# Mutating an antibody Fv against a Pseudomonas DUF4123 protein

The starting design is an antibody Fv modelled against a DUF4123 domain-containing protein from Pseudomonas.

Target sequence, possibly a single domain: MSTKTTGAALKSFYAEPAVWLSHDGRPLHWIENIRLTINNSEVDDELCIQNLQDSDEVIILEGTIFSYQNLSEVMSLERYFKLWQRSLGSVFLGAFIPQAQYEKLSSIIEAAGGQILRSTTNA

Starting Fv: VH: EVQLVESGAEVKKPGSSVKVSCKASGGIFSNSMISWVRQAPGQGLEWMGRIFPLYGIARYAQKFQGRVTITADESTSTAYMELSSLRSEDTAVYYCARLLLSEYIVGLDYWGQGTTVTVSS VL: QSALTQPASVSGSLGQSVTISCTGTSSDLGFRFGVSWYQQHPGKAPNLMIYDTNRLSGVSNRFSGSKSGNTASLTISGLQAEDEADYYCSSIDIQSRAVFGGGTKLTVL

Structure prediction before any mutation:
């Protein structure tokens, strides 16, 4: 699976403290095995992301995000990047709903492209 | 408590290889990162690379890419650094060190005693 | 470019304060997220002292760290003879790769 994006967006992702640091300022994540295409030319994890032009066309081919705090939480760069981008265009809504309606309403929200705040695991 | 014990000093000829071991005790080896750092006489610290033993993932400094191999044996809680095509400039003390992530502190908190490698004819 | 730059030496008299600088670049993501400081006495392994402003347990409050822009600083107040050592800054990037500054020799006069 691959994700198409821009040099501007990828640079913003790499510079975002919330991606790489916990709210306490401790390192949260590190990344391994990066493969991208930059304007249709493949590059690997020796690429300096800061040298990308904002208009560069980027395709994310590979990448693994590890957690310093929980080694069982392993996520693809592509998936984590998509979640981060979606959060930039999202509105937080808090609601009190009948507990019996939770699964139904959660399904509707997810079908509309929303996200229910839950923990994720690789289990 | 984590303790790192390295193998003994080595004398090597140019063109040969050296393999230094680093045995961890008092902690969870597979859940830590082990770095290798060298120091030539009168010189500064030079990071060579590290391994994440749980997944066997190693990363190297660009200067050593192609000459260094870092591995781990989880059954013995031991990391290894092998440096090939030795030159006199590789004469140094070689340290292993563990990465600490605790209470807003990130860094190499436990160091081995250092292994002197001398490259001479 | 990606190296951390430190002065080769600094000196100070007993009881005074000294500051050791460590300069990175704006493109150094590891430097932006944190800088570690190490003390090394002759013949011994380095000893981690500080991460940014946070001292390790057992490190005297005479040692303090700070960062402004692309420069991190280690300040040692109330200089004592045992503070004479080499000092290194270091950063660790988002691929868990480290870099060390060139080191600074502190001489206590």
């Amino acid at each position: 699976m691959s994700t198409k994006t821009t040099g501007a967006a990828l640079k913003s992702f790499y510079a975002e403290p919330a991606v790489w640091l916990s709210h306490d300022g401790r390192p949260l994540h590190w990344i391994e095995n990066i493969r991208l295409t930059i304007n249709n030319s493949e590059v690997d994890d020796e690429l300096c992301i800061q040298n990308l032009q904002d208009s560069d066309e980027v395709i994310i081919l590979e990448g693994t995000i590890f957690s310093y705090q929980n080694l069982s939480e392993v996520m693809s760069l592509e998936r984590y990047f998509k979640l981060w981008q979606r959060s930039l265009g999202s509105v937080f809504l808090g609601a009190f709903i009948p507990q019996a309606q939770y699964e139904k309403l959660s399904s509707i929200i997810e079908a509309a492209g929303g996200q229910i705040l839950r923990s994720t695991t690789n289990a | 408590e984590v303790q790192l014990v390295e193998s003994g000093a080595e004398v090597k000829k140019p063109g040969s290889s050296v393999k230094v071991s680093c045995k961890a005790s008092g902690g969870i080896f597979s859940n830590s990162m082990i770095s290798w750092v060298r120091q030539a006489p009168g010189q500064g610290l030079e990071w060579m690379g590290r391994i994440f033993p749980l997944y066997g993932i190693a990363r190297y400094a660009q200067k050593f890419q192609g000459r260094v191999t870092i591995t781990a044996d989880e059954s013995t809680s031991t990391a290894y650094m092998e440096l090939s095509s030795l030159r006199s400039e590789d004469t140094a003390v070689y340290y292993c060190a563990r990465l600490l992530l605790s209470e807003y502190i990130v860094g190499l908190d436990y160091w081995g005693q250092g292994t002197t490698v001398t490259v001479s004819s | 470019q990606s190296a951390l730059t430190q002065p080769a030496s600094v000196s100070g008299s007993l009881g005074q304060s000294v500051t050791i600088s460590c300069t990175g670049t704006s493109s150094d993501l590891g430097f932006r997220f944190g800088v570690s400081w190490y003390q090394q006495h002759p013949g011994k392994a380095p000893n981690l002292m500080i991460y940014d402003t946070n001292r390790l347990s057992g490190v005297s409050n005479r040692f303090s760290g700070s960062k402004s822009g692309n420069t991190a600083s280690l300040t040692i107040s109330g200089l004592q003879a045992e503070d004479e050592a080499d000092y290194y800054c270091s950063s660790i990037d988002i691929q868990s790769r480290a870099v060390f500054g060139g080191g600074t020799k502190l001489t206590v006069l």

Numbering runs sequentially along each chain, not by an antibody scheme. All structures and effects here are computed predictions, untested by experiment.

The heavy chain covers a hydrophobic patch formed by target Trp30, Phe66, Tyr68 and Leu71, while heavy Arg50 and Arg59 form salt bridges with target Glu32. The light chain rests on target Tyr14, Trp20 and Leu21, and light Ile94 makes a backbone-to-backbone hydrogen bond with target Ile31.

## Heavy F52Y

The heavy F52Y mutant is predicted to lose binding strength against the starting design. Heavy Phe52 lies against target Trp30, Phe66 and Leu71. The tyrosine mutant cannot be placed reliably, so it is only a guess that a hydroxyl suits this greasy patch poorly.

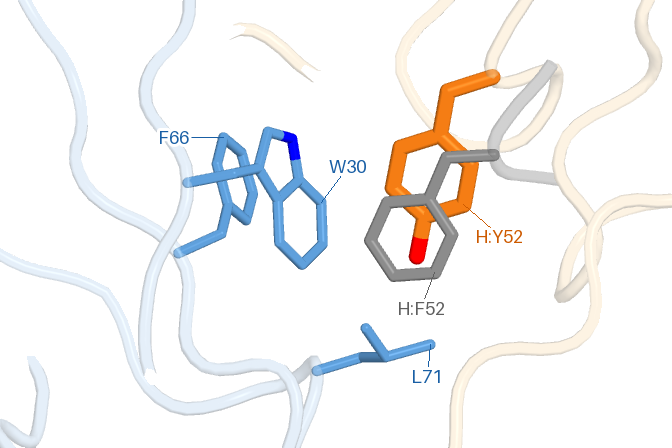
Heavy F52Y, with the old side chain gray, the new one orange, and target Trp30, Phe66 and Leu71 blue. In every panel, a dashed line is a polar contact in that particular model; the discussion ignores those that don't recur across predictions.

## Heavy F52R

For binding this target, heavy F52R is computed to be unfavorable. Arginine trades the ring's hydrophobic contacts for a salt bridge to target Glu32, while heavy Arg50 loses its own bridge there. The mutant seems to give up packing merely to replace an existing charge pair.

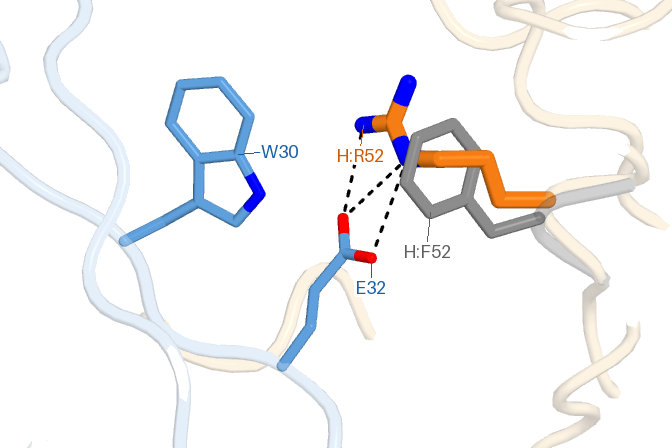
Heavy F52R near target Trp30 and Glu32, with the old binder superposed on the new pose.

## Heavy I57N

Heavy I57N, in CDR-H2, weakens predicted binding. Isoleucine sits against target Glu32 and Phe66, whereas asparagine only grazes Glu32 and Asn33. Contacts gained elsewhere apparently cannot repay the lost nonpolar cover.

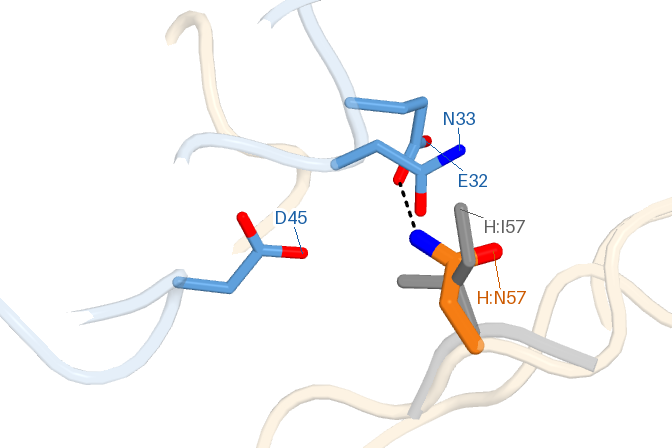
Heavy I57N near target Glu32, Asn33 and Asp45, with the old binder superposed on the new pose.

## Heavy L54E

Adding heavy L54E is expected to make binding about the same. Leucine only brushes target Leu71, and glutamate finds no lasting partner, so little seems to be at stake. The starting Fv remains the working design.

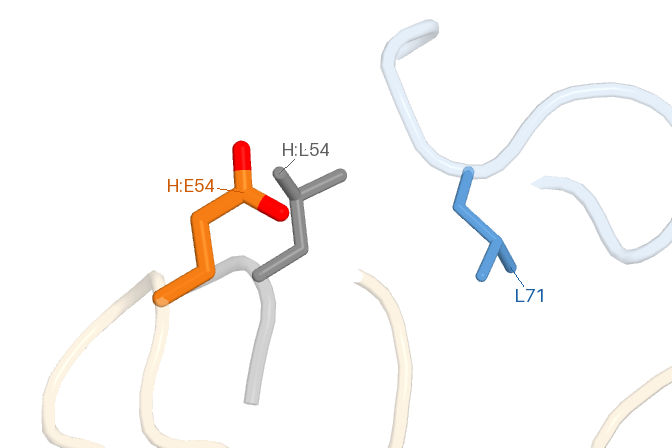
Heavy L54E beside target Leu71.

## Light F33Y

According to the prediction, light F33Y makes the Fv better at holding the target. The ring stays on target Trp20 and Leu21, adds Pro27, and gains a hydrogen bond to the His29 backbone. The added hydroxyl probably helps because it finds a partner without costing the ring its packing. This mutant becomes the working design.

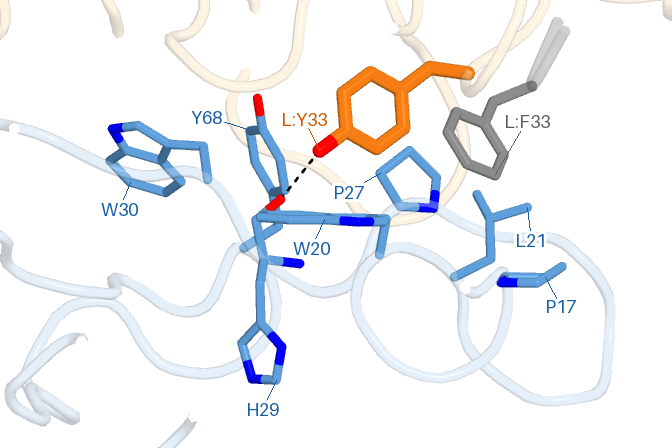
Light F33Y among target Trp20, Leu21, Pro27 and His29.

## Heavy M33F and R59Q, light I94M

In the computations, heavy M33F and R59Q with light I94M weaken binding greatly. Heavy Phe33 keeps target Trp30 and adds Tyr68, but heavy Gln59 replaces salt bridges to target Glu32 and Asp45 with a hydrogen bond to Glu32. Light Met94 keeps the backbone bond but loses target Tyr14. Lost charge pairing is a plausible cause, though no mutation is isolated.

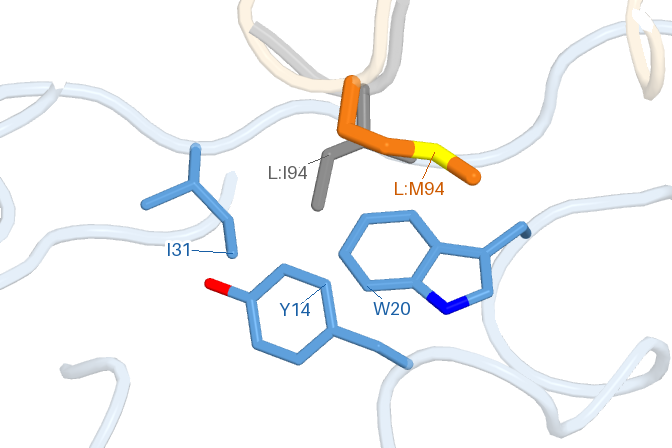
Light I94M with target Tyr14, Trp20 and Ile31.

## Light R32M

With light R32M, the modelled interaction gains strength over the working design. Arginine hydrogen-bonds to the backbone of target Tyr14 and Ala15 and leans on Ala15 and Trp20. Methionine drops those bonds and settles on target Trp20 and Leu21, suggesting that this surface prefers nonpolar cover. The mutation is carried forward.

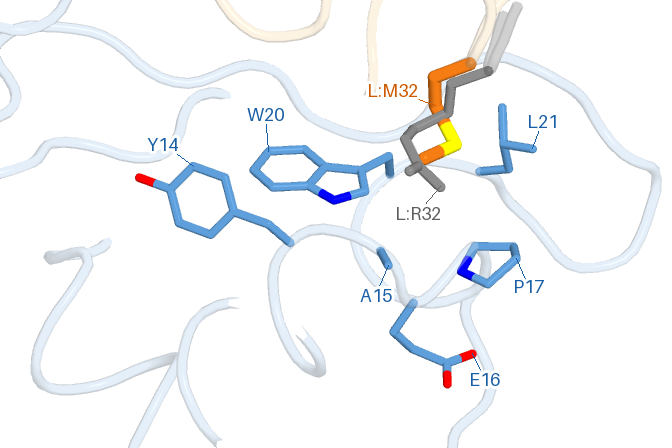
Light R32M with target Tyr14, Ala15, Trp20 and Leu21.

## Heavy R50S, I57V and Y104F

The prediction for heavy R50S, I57V and Y104F together is unfavorable. Serine loses the salt bridge to target Glu32, valine no longer reaches Phe66, and phenylalanine stays on Arg26. Either shortened side chain could be responsible, but their effects cannot be separated.

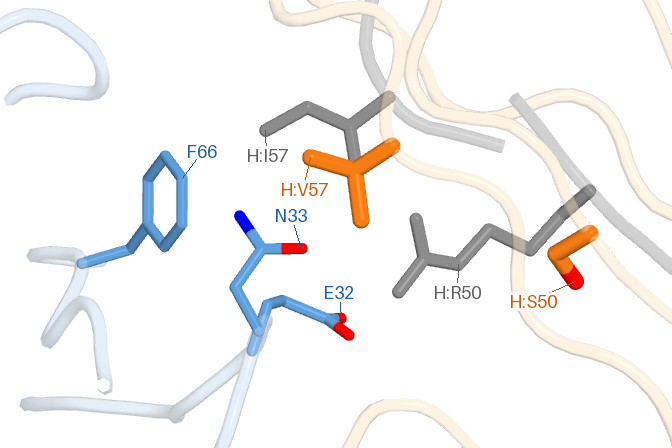
Heavy I57V and R50S with target Glu32, Asn33 and Phe66.

## Light Q95L

Light Q95L, in CDR-L3, weakens modelled binding. Glutamine touches target Ile34 and hydrogen-bonds to the Asp45 backbone. Leucine spreads over target Ile31, Ile34 and Asp45 but cannot make that bond, and light Arg97 loses its bond to the same backbone. Polar anchoring seems to outweigh extra packing here.

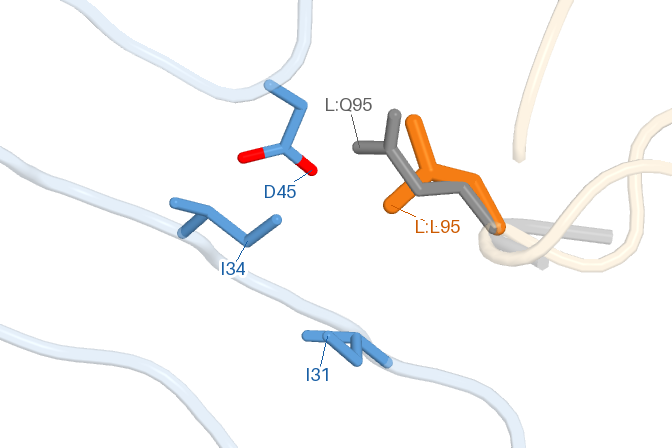
Light Q95L with target Ile31, Ile34 and Asp45.

## Heavy E103P

Adding heavy E103P is expected to make little difference to binding. Glutamate has no stable partner, while proline meets target Tyr68. Light Arg97 loses its bond to the target Asp45 backbone, perhaps offsetting the gain. The mutation is not kept.

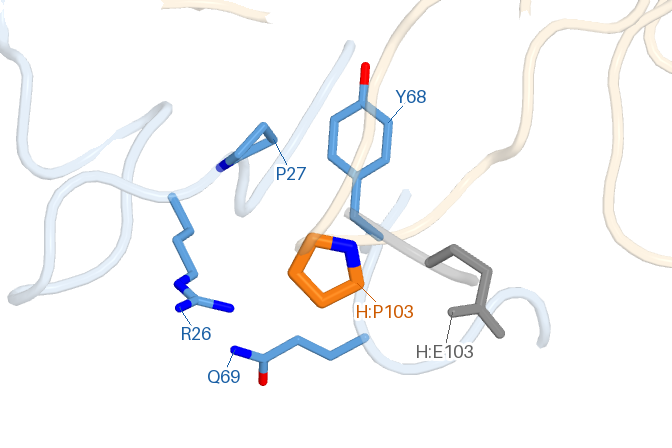
Heavy E103P near target Arg26, Pro27, Tyr68 and Gln69, with the old binder superposed on the new pose.

## Heavy L101Y

By prediction, heavy L101Y leaves the Fv worse at holding the target. In the working design, leucine touches target Trp30, Tyr68 and Leu71. Tyrosine loses Trp30, and light Tyr33 comes off target Tyr68, so the larger ring may fit this space poorly.

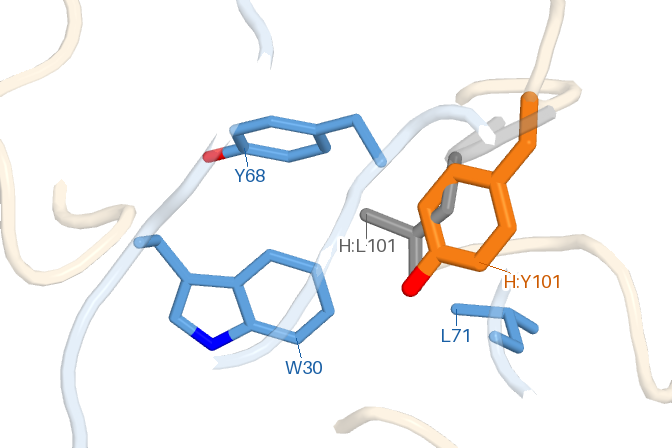
Heavy L101Y with target Trp30, Tyr68 and Leu71.

## Heavy N31K

In the calculations, heavy N31K leaves binding essentially unchanged. Lysine rests on target Leu71 just as asparagine does, and a new salt bridge from heavy Arg59 to target Glu46 brings no evident benefit. The working design stays as it is.

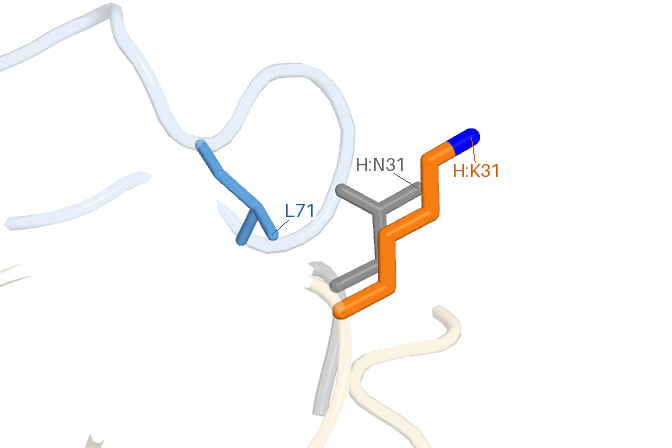
Heavy N31K beside target Leu71.

## Heavy F52V, light L29Y and R97K

The mutant combining heavy F52V with light L29Y and R97K roughly keeps the working design's predicted strength. Heavy Val52 loses target Phe66 and only skims Trp30. Light Tyr29 extends from target Tyr14 to Ala15 and Gln50, and light Lys97 swaps the bond to target Asp45 for a salt bridge to Glu46. Gains and losses may cancel, and none of the mutations is kept.

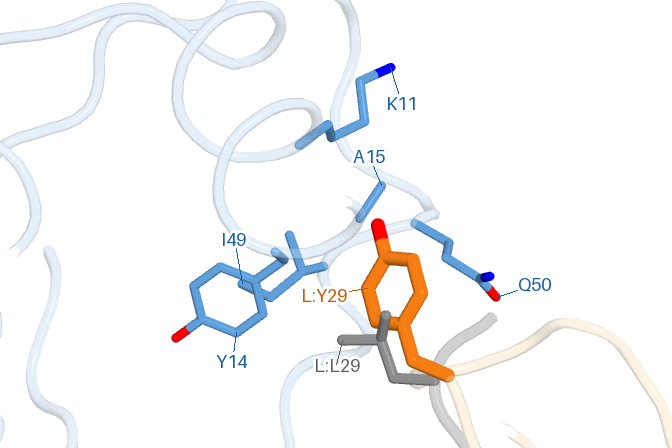
Light L29Y with target Tyr14, Ala15 and Gln50.

## Heavy M33I and Y55F, light Q95H

Heavy M33I and Y55F with light Q95H are computed to be strongly unfavorable. Heavy Ile33 loses target Trp30, and heavy Phe55 keeps target Phe66 but lacks the hydroxyl that bonds to the Leu71 backbone. Light His95 leaves target Ile34 and the Asp45 backbone for Tyr14 and Ile31. The lost backbone bonds may matter, though blame cannot be assigned singly.

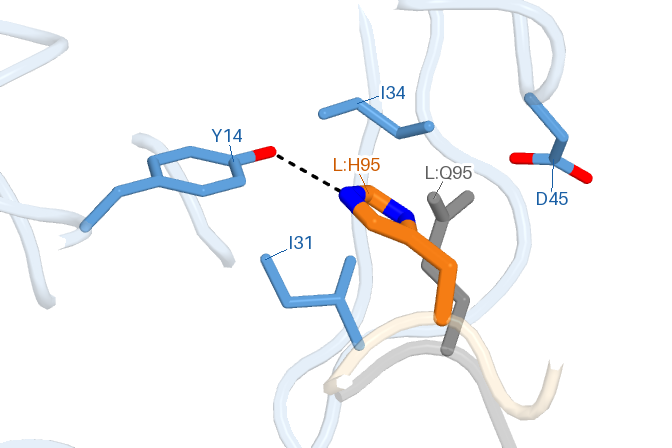
Light Q95H with target Tyr14, Ile31, Ile34 and Asp45.

## Heavy N31K and F52L, light S96L

Heavy N31K and F52L with light S96L, spanning both chains, strengthen predicted binding. Heavy Lys31 stays on target Leu71, and heavy Leu52 keeps target Trp30 while releasing Phe66. Light Leu96 presses against target Trp30, which serine hardly reaches. Heavy Tyr55 joins it there, although heavy Met33 withdraws.

Better enclosure of the tryptophan is a reasonable explanation. N31K alone is neutral, which points toward the leucines, but neither is tested separately. All three mutations enter the working design.

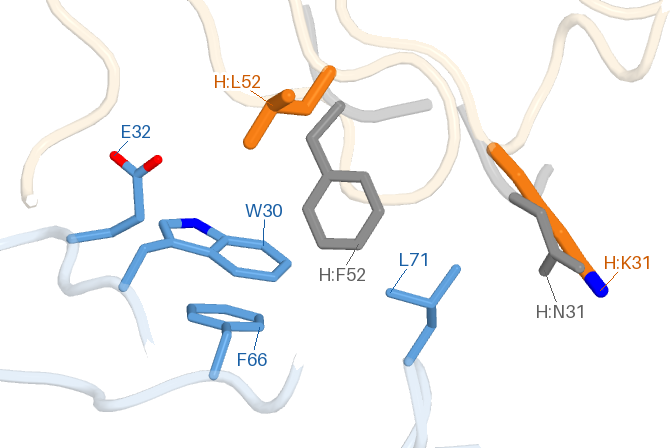
Heavy F52L and N31K with target Trp30, Glu32, Phe66 and Leu71.

## Heavy R50L, L54I and Y55K

Adding heavy R50L, L54I and Y55K is expected to make binding far weaker. Heavy Leu50 loses the salt bridge to target Glu32, and heavy Ile54 shifts from target Leu71 to Phe66. Heavy Lys55 gives up target Trp30, Phe66 and the Leu71 backbone bond, merely brushing Asn33. Losing both the bridge and the tyrosine plausibly explains the drop, though their shares are unknown.

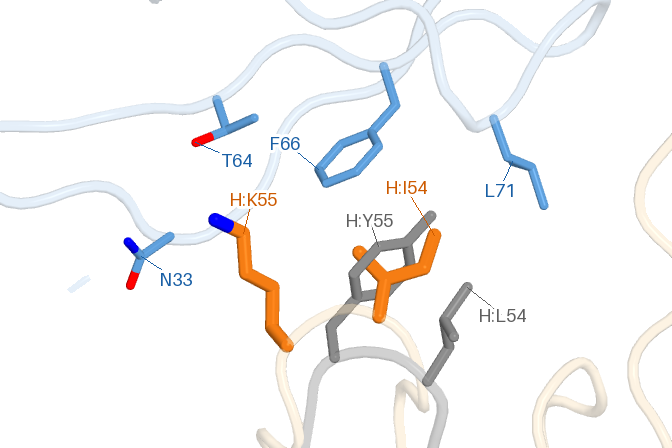
Heavy Y55K and L54I near target Asn33, Phe66 and Leu71, with the old binder superposed on the new pose.

## The final design and what the predictions favor

The best design carries heavy N31K and F52L with light R32M, F33Y and S96L. It is predicted to bind far better than the start, with a confidently modelled interface.

Final Fv: VH: EVQLVESGAEVKKPGSSVKVSCKASGGIFSKSMISWVRQAPGQGLEWMGRILPLYGIARYAQKFQGRVTITADESTSTAYMELSSLRSEDTAVYYCARLLLSEYIVGLDYWGQGTTVTVSS VL: QSALTQPASVSGSLGQSVTISCTGTSSDLGFMYGVSWYQQHPGKAPNLMIYDTNRLSGVSNRFSGSKSGNTASLTISGLQAEDEADYYCSSIDIQLRAVFGGGTKLTVL

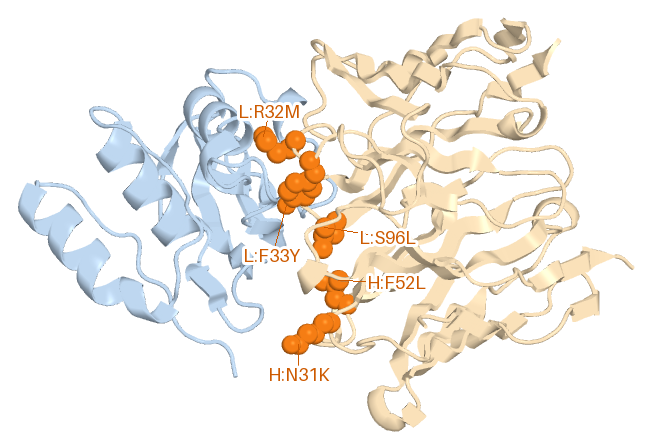
The final complex, with the target pale blue, the binder pale orange and the mutated side chains as orange spheres.

The predictions favor nonpolar side chains around target Trp30, supplied here by leucines at heavy 52, heavy 101 and light 96. They also favor methionine at light 32 over target Trp20 and Leu21, and isoleucine at heavy 57.

Polar groups appear most useful where they meet the target's backbone: light Tyr33 at target His29, light Gln95 at target Asp45 and heavy Tyr55 at target Leu71, alongside the backbone pairing of light Ile94 with target Ile31. Arginines at heavy 50 and 59 complement the target's acidic Glu32, Asp45 and Glu46. Support for keeping heavy 50, 55 and 59 and light 94 comes only from combined mutants.

The models argue against tyrosine or arginine at heavy 52, asparagine at heavy 57, tyrosine at heavy 101, and trading the hydrogen bond at light 95 for more hydrophobic contact.